Student: The site on this HPt domain-containing protein from Fusobacterium ulcerans mixes oily phenylalanines and leucines with charged arginines, mostly on helices. How does a nanobody cover the first kind while accommodating the second?

The target: MNYKEVLKEHGTDIEVTLLRFCQDEKLYKRFLERFFRGENVERIREICKDEKYQELEIATHTYKGVCGNLGLSKLQKYFEEIREKIRKENYENLEELIEKALKEKKELGEALEKSRDWY

The starting nanobody: DVQLVESGGGLVQPGGSLRLSCVASGFSFMIYLMGWVRQAPGKGLEWVSEIDFFMEINYADSVKGRFAISRDNAKNTLYLQMNRLKPEDTAVYYCARGEYDTRKFDYAGQGTQVTVSS

Computed backbone of the complex, before any changes:
């Protein structure tokens, strides 16, 4: 599968997303690489363990926005759900939801690296 | 046609606050590095702050802790909240756009005047 097919399987509307990137696929791939390999998104696991919920809400709000701009709709949804639980002071199963989000990030990132036209 | 239109400048006393806005058009705002540069009377351009696609923020040492940059990609608008203003902050403030790779600004607006004076 090419990288666009991988993204579509994970819920990306690739046409709308590339329009936001002015059809510049090299730039889009670079931003994807920065997100999957350059951003320490996984830090939210420790923030949650330390019960720093205000910090967690800020981080997940930022990641929701970044994922939306990158077209990563499934991840965007996870970060919104995490943020909504914090805003409602509902911490039940919050760690489980965080692990689901990080698992999706890992799976999508690995699938992109293995795609035919990633490099 | 790329346009950057700044607003929110004015005259303010030392210790006061101002909020600058910059409305962008003619390009895909979200993918660009955005920032503020300023030019004091008789001086060269001074970089003030920048914010990128990933919301990564940098400030010049002279404004760190007093200024806060932000962006609203849905409104194509860049902001600069300026607190505890000093006479040394007197300048024309320019909204600027740069490419991610070079991190150098390649386009700027007409500017908005900020004057900090008793």
């Amino acid at each position: 599968m090419n990288y666009k097919e991988v993204l579509k399987e994970h819920g990306t509307d690739i046409e709308v997303t590339l329009l936001r990137f002015c059809q510049d696929e090299k730039l889009y791939k670079r931003f994807l690489e920065r997100f999957f390999r350059g951003e320490n998104v996984e830090r939210i696991r420790e923030i949650c363990k330390d019960e720093k919920y205000q910090e967690l809400e800020i981080a997940t709000h930022t990641y929701k926005g970044v994922c939306g701009n990158l077209g990563l709709s499934k991840l965007q949804k996870y970060f919104e759900e995490i943020r909504e639980k914090i805003r409602k002071e509902n911490y039940e199963n919050l760690e489980e939801l965080i692990e689901k989000a990080l698992k999706e990030k890992k799976e999508l990132g690995e699938a992109l690296e293995k795609s035919r036209d990633w490099y | 046609d790329v346009q950057l239109v700044e607003s929110g400048g004015g005259l303010v006393q030392p210790g006061g606050s101002l909020r600058l806005s910059c409305v962008a058009s003619g390009f895909s705002f979200m993918i660009y590095l955005m920032g503020w540069v300023r030019q004091a009377p008789g001086k060269g351009l001074e970089w003030v702050s920048e914010i990128d696609f990933f919301m990564e923020i940098n400030y010049a040492d002279s404004v760190k802790g007093r200024f806060a940059i932000s962006r609203d990609n849905a409104k194509n608008t860049l902001y600069l909240q300026m607190n505890r203003l000093k006479p040394e902050d007197t300048a024309v403030y320019y909204c600027a756009r740069g490419e991610y790779d070079t991190r150098k600004f390649d386009y700027a607006g007409q500017g908005t005047q900020v004057t900090v004076s008793s």

Tutor: It begins with its Phe53 and Phe54 against the hydrophobic patch, while its Glu56 and Asp101 form salt bridges with target Arg34 and Arg30, respectively. Numbering is sequential along each chain, not an antibody scheme. All structures and binding outcomes here are computed rather than measured.

Student: With the starting design as the current lead, what does D52T+F53M do?

Tutor: Predicted affinity falls sharply, and no reliable binding arrangement emerges. In the lead, binder Phe53 rests against target Phe21, Phe31, Asn69 and Leu70, while binder Asp52 only grazes target Arg34. Losing the ring is a plausible cause, but the substitutions cannot be separated.

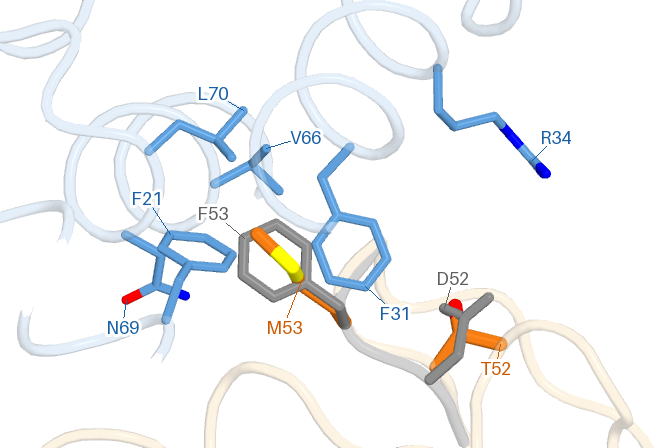
F53M and D52T near target Phe21, Phe31 and Arg34, with old side chains gray, new ones orange and target residues blue. In every panel, a dashed line is a polar contact in that particular model; the text follows the consensus of the predictions, so the two can differ.

Student: What about M30W+K104R?

Tutor: Predicted binding is greatly reduced, leaving the nanobody's placement uncertain. Binder Met30 lies against target Arg20, Phe21 and Asn69, whereas binder Lys104 makes no lasting contact. Suspicion therefore falls on the bulky tryptophan.

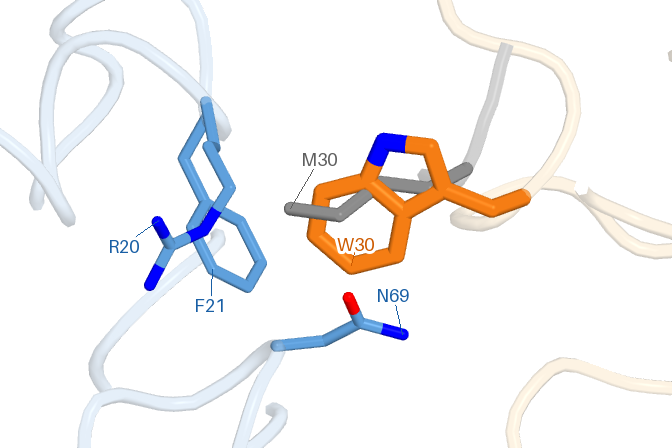
M30W beside target Arg20, Phe21 and Asn69.

Student: And M30I+E56D?

Tutor: Predicted binding is essentially unchanged, so the lead stays. Binder Ile30 keeps target Arg20 and Asn69 but loses Phe21. The shorter binder Asp56 still pairs with target Arg34, although it sits near the similarly charged target Glu39.

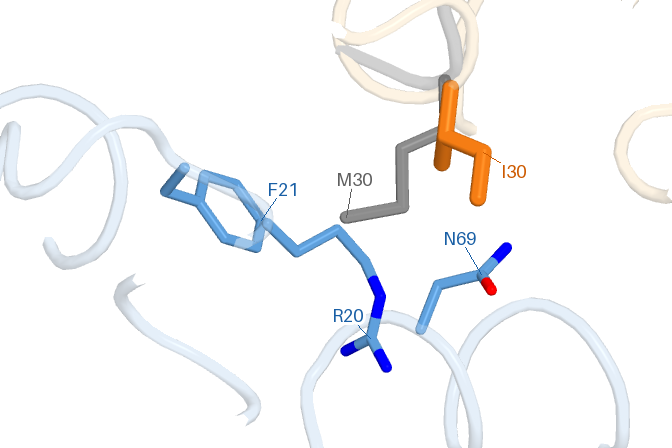
M30I with target Arg20, Phe21 and Asn69.

Student: How does S28I+D52P fare?

Tutor: The pair is predicted to be very harmful, with no dependable complex. Isoleucine lacks the hydroxyl with which binder Ser28 can hydrogen-bond to the backbone of target Arg20. Proline at binder position 52 might also distort the loop carrying the phenylalanines.

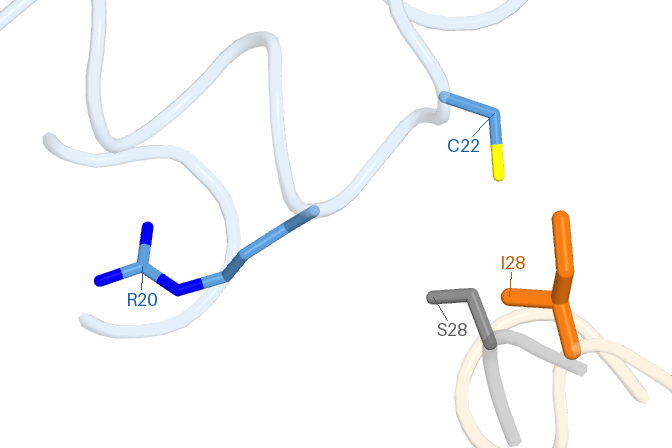
S28I near target Arg20 and Cys22.

Student: What happens with I31Y+F53Q?

Tutor: Predicted affinity falls steeply, and the mutant has no trustworthy docking position. Binder Ile31, which touches target Phe21 and Leu27, becomes larger, while binder Phe53 trades its ring for a polar amide. Either could spoil the hydrophobic fit.

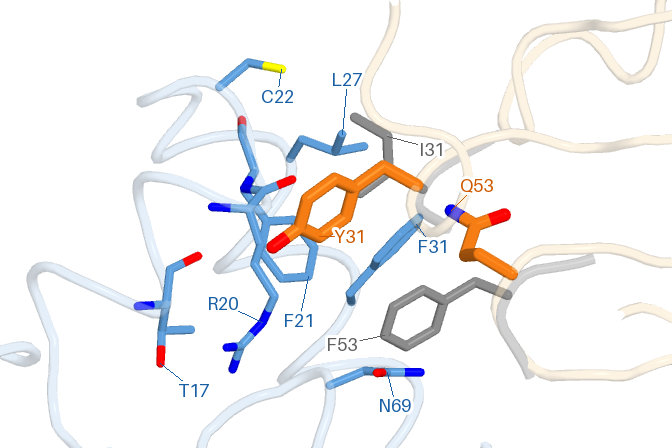
F53Q and I31Y laid onto the earlier design's pose, near target Phe21, Leu27 and Phe31.

Student: And Y100F?

Tutor: Predicted binding is improved, and this mutant becomes the current lead. Binder Tyr100 touches target Phe31 and hydrogen-bonds to Arg34; phenylalanine, lacking the hydroxyl, simply rests against both. That hydrogen bond appears dispensable, perhaps because it repays little of the cost of removing water. Elsewhere, binder Ile31 loses target Leu27.

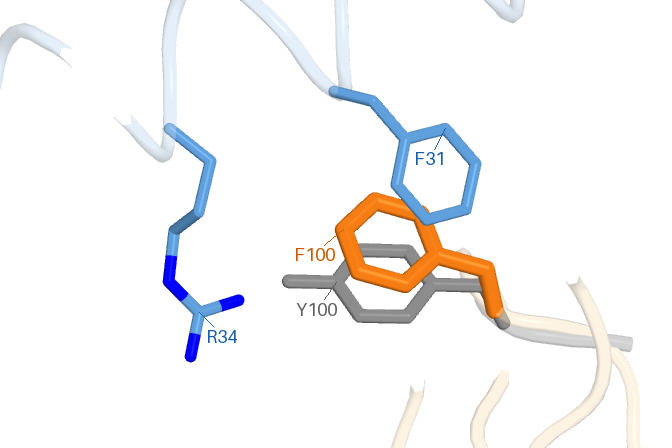
Y100F beside target Phe31 and Arg34.

Student: What does M55Q do on that background?

Tutor: Predicted affinity falls. Both side chains touch target Thr62, but an amide may be less comfortable there than nonpolar methionine. Target Glu39 also now meets binder Phe54 and lies near binder Glu56, a possible source of charge repulsion.

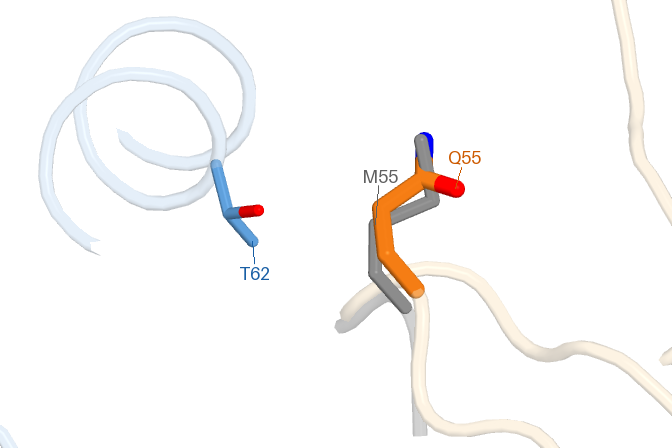
M55Q next to target Thr62.

Student: How about F100Y+D101A?

Tutor: This mutant is predicted to be harmful. Binder Tyr100 regains its hydrogen bond to target Arg34 and touches Arg30 and Phe31, but binder Ala101 cannot keep the salt bridge to target Arg30. Tyrosine is already less favored than phenylalanine, so the bridge's own worth remains unclear.

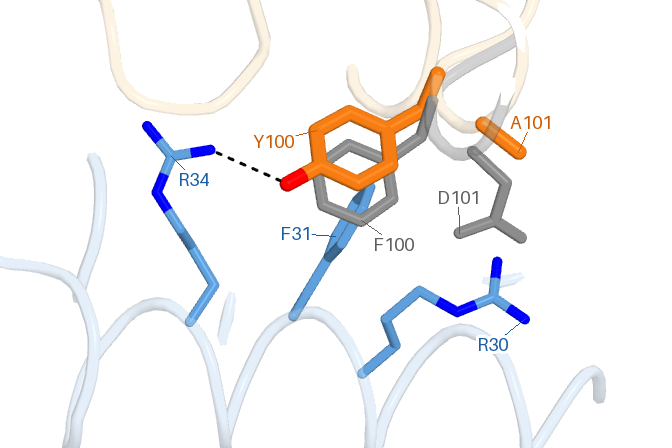
F100Y and D101A with target Arg30, Phe31 and Arg34.

Student: What comes of M30Y+F54Q?

Tutor: A large fall in predicted affinity, without a credible bound structure. Binder Phe54 normally nestles among target Phe31, Arg34, Phe35 and Val66, a largely oily surface that glutamine probably covers poorly. Tyrosine at binder position 30 may add crowding.

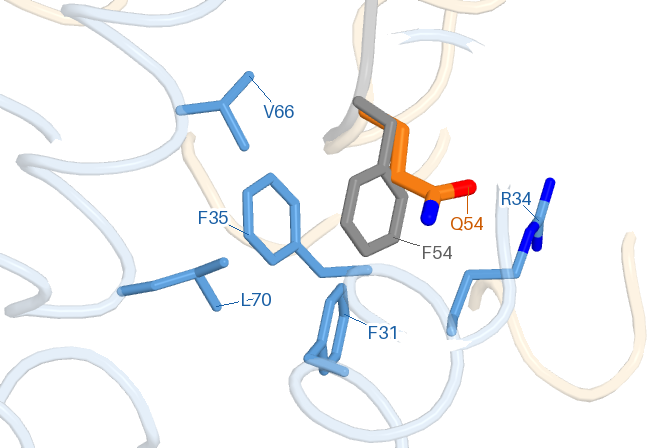
F54Q laid onto the earlier design's pose, near target Phe31, Arg34, Phe35 and Val66.

Student: And D52R+F54P?

Tutor: Predicted binding is severely reduced, and the complex is poorly defined. In the current lead, binder Asp52 forms a salt bridge with target Arg34, so arginine would put positive against positive. Proline also removes binder Phe54's ring and constrains the backbone. Either substitution might suffice.

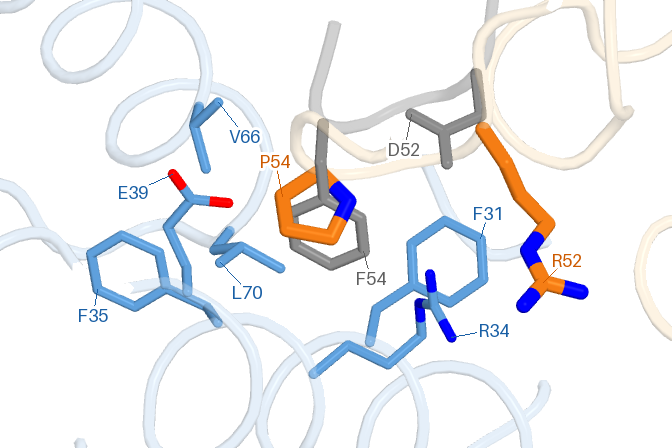
F54P and D52R near target Phe31, Arg34, Phe35 and Glu39.

Student: What does M30W do alone?

Tutor: It is predicted to be very harmful, again giving no convincing placement. Tryptophan is thus enough without K104R. The likely explanation is that its rigid double ring cannot fit where flexible binder Met30 meets target Arg20, Phe21 and Asn69.

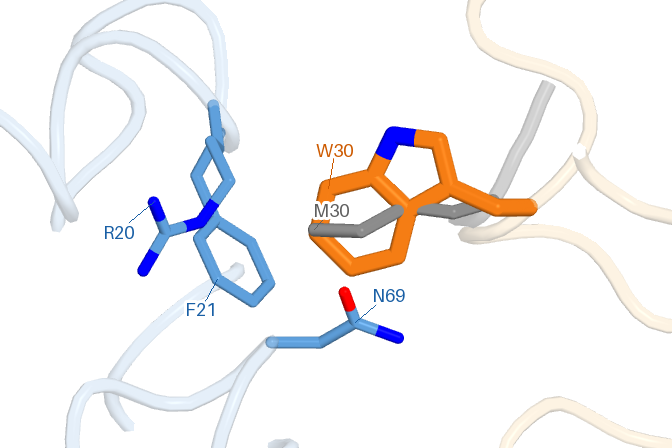
M30W among target Arg20, Phe21 and Asn69.

Student: How does I31L+N58K turn out?

Tutor: Predicted affinity rises, and both substitutions join Phe100 in the current lead. The contacts do not explain why. Binder Leu31 touches target Phe21 and Phe31 just as isoleucine does, and binder position 58 has no persistent partner either way. Binder Ser28 even loses its hydrogen bond, and binder Met30 its contact with target Phe21.

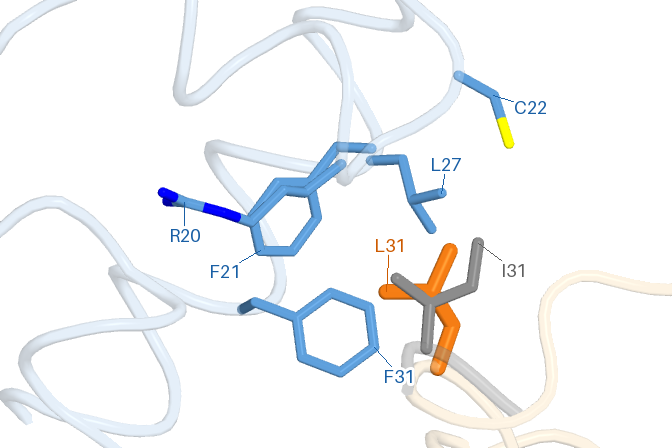
I31L beside target Phe21, Leu27 and Phe31.

Student: What about F54L+E99D?

Tutor: Predicted binding is greatly reduced. Binder Leu54 keeps target Phe35 but loses Phe31, Arg34 and Val66, and neighboring binder Phe53 parts from target Phe21. Neither acid at binder position 99 engages the target steadily. This suggests that position 54 needs the ring's size and shape as well as its oiliness, though the substitution is not isolated.

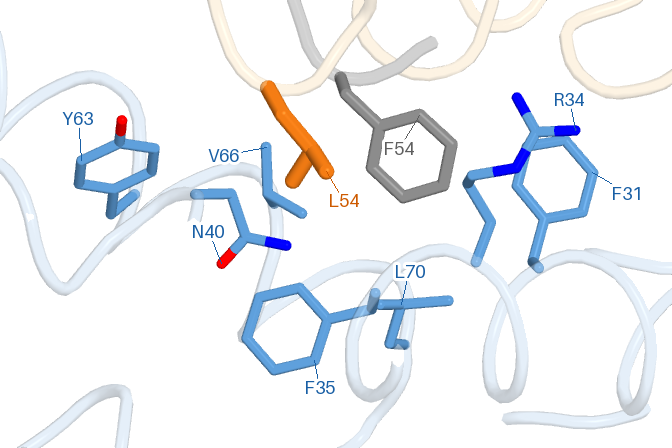
F54L with target Phe31, Arg34, Phe35 and Val66.

Student: And F100Y+R103L?

Tutor: Predicted affinity falls a long way. Binder Phe100 touches target Arg30, Phe31 and Arg34; tyrosine exchanges Arg34 for Leu27. Binder Leu103 makes no regular contact, and removing binder Arg103 from near target Arg34 should, if anything, ease repulsion. The contacts leave so large a loss unexplained.

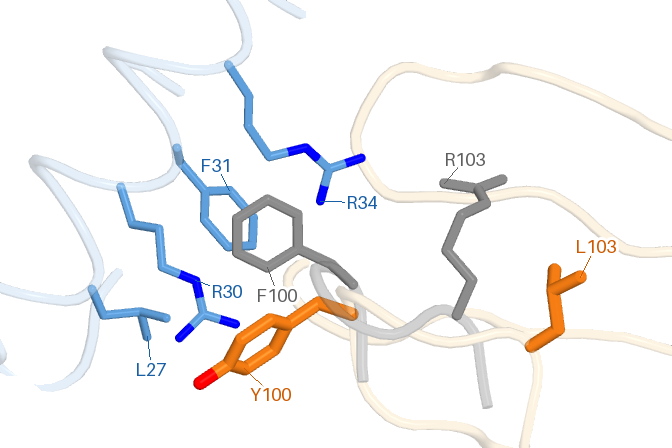
F100Y and R103L near target Leu27, Arg30, Phe31 and Arg34.

Student: What is the result of L31I+F53R?

Tutor: It is predicted to be strongly harmful, with no settled binding mode. Isoleucine at binder position 31 supports a complex in earlier leads, so arginine is the likelier culprit. It would bring a charge among target Phe21, Phe31 and Leu70, where binder Phe53 sits.

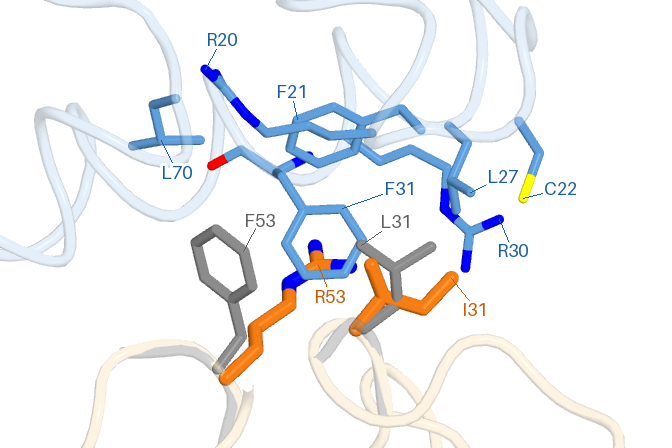
F53R and L31I laid onto the earlier design's pose, near target Phe21, Leu27, Phe31 and Leu70.

Student: And F53W?

Tutor: Predicted binding is drastically reduced, and the nanobody cannot be placed reliably. This single substitution shows that being aromatic is not enough at binder position 53. The space among target Phe21, Phe31, Asn69 and Leu70 seems to fit phenylalanine closely.

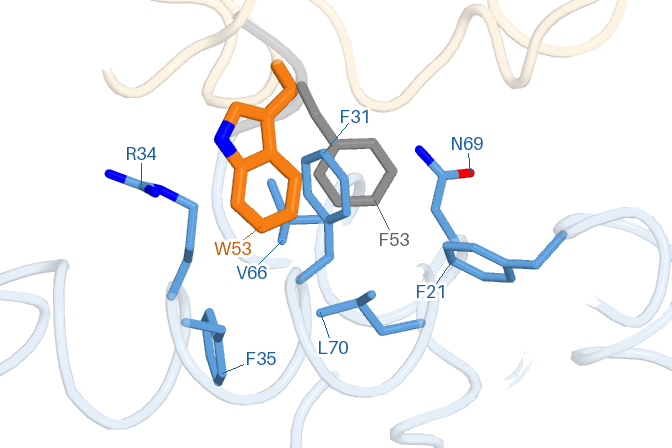
F53W among target Phe21, Phe31, Asn69 and Leu70.

Student: What does M30L+F100H do?

Tutor: Predicted affinity rises, and both substitutions are kept. Binder Leu30 retains methionine's contacts with target Arg20 and Asn69. The smaller, more polar binder His100 touches target Leu27 instead of Arg30, Phe31 and Arg34. Meanwhile, target Phe31 gains binder Asp101 as a neighbor and loses binder Leu31. The rearrangement may give a better fit, but neither substitution can take sole credit.

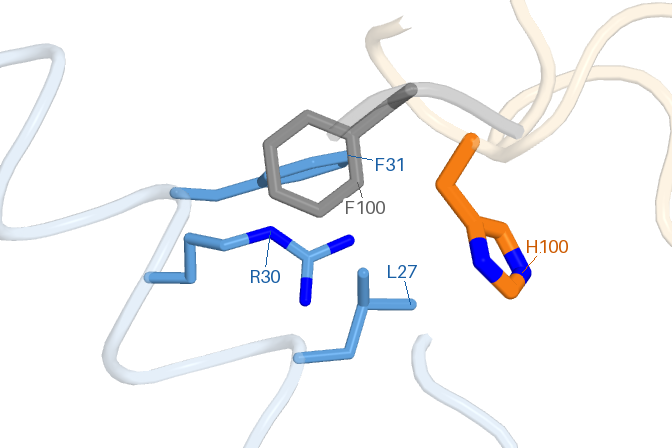
F100H with the old binder laid onto the new pose, near target Leu27, Arg30 and Phe31.

Student: Which design comes out best overall?

Tutor: That one, carrying M30L+I31L+N58K+Y100H relative to the start. Its predicted binding is greatly improved, and its interface is modelled with confidence.

Its sequence: DVQLVESGGGLVQPGGSLRLSCVASGFSFLLYLMGWVRQAPGKGLEWVSEIDFFMEIKYADSVKGRFAISRDNAKNTLYLQMNRLKPEDTAVYYCARGEHDTRKFDYAGQGTQVTVSS

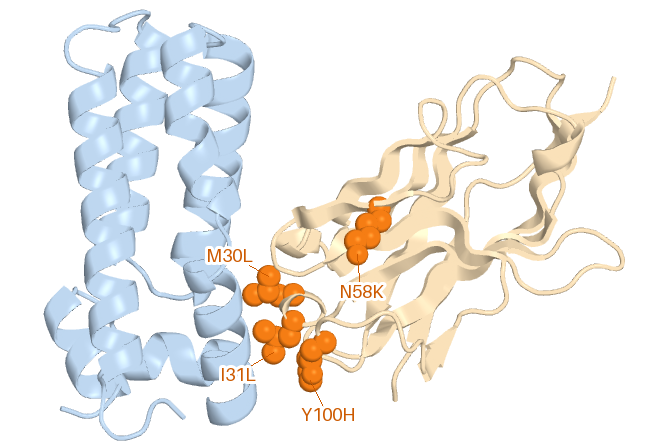
The whole final complex, with the target pale blue, the binder pale orange and side chains that differ from the start as orange spheres.

Student: So what does this target want from a binder?

Tutor: The predictions favor phenylalanines at binder positions 53 and 54, covering the patch around target Phe21, Phe31, Phe35, Val66 and Leu70. Acids border that core: binder Asp52 and Glu56 pair with target Arg34, and binder Asp101 with target Arg30, although their separate contributions are untested.

At binder positions 30 and 31, the predictions favor medium-sized aliphatic side chains, with leucines in the best design, and at 55 they prefer methionine to glutamine. At binder position 100 they prefer phenylalanine to tyrosine, and histidine does well alongside Leu30. They argue against tryptophan at 30 or 53, and against replacing either central phenylalanine, since every mutant that does so has far weaker predicted binding.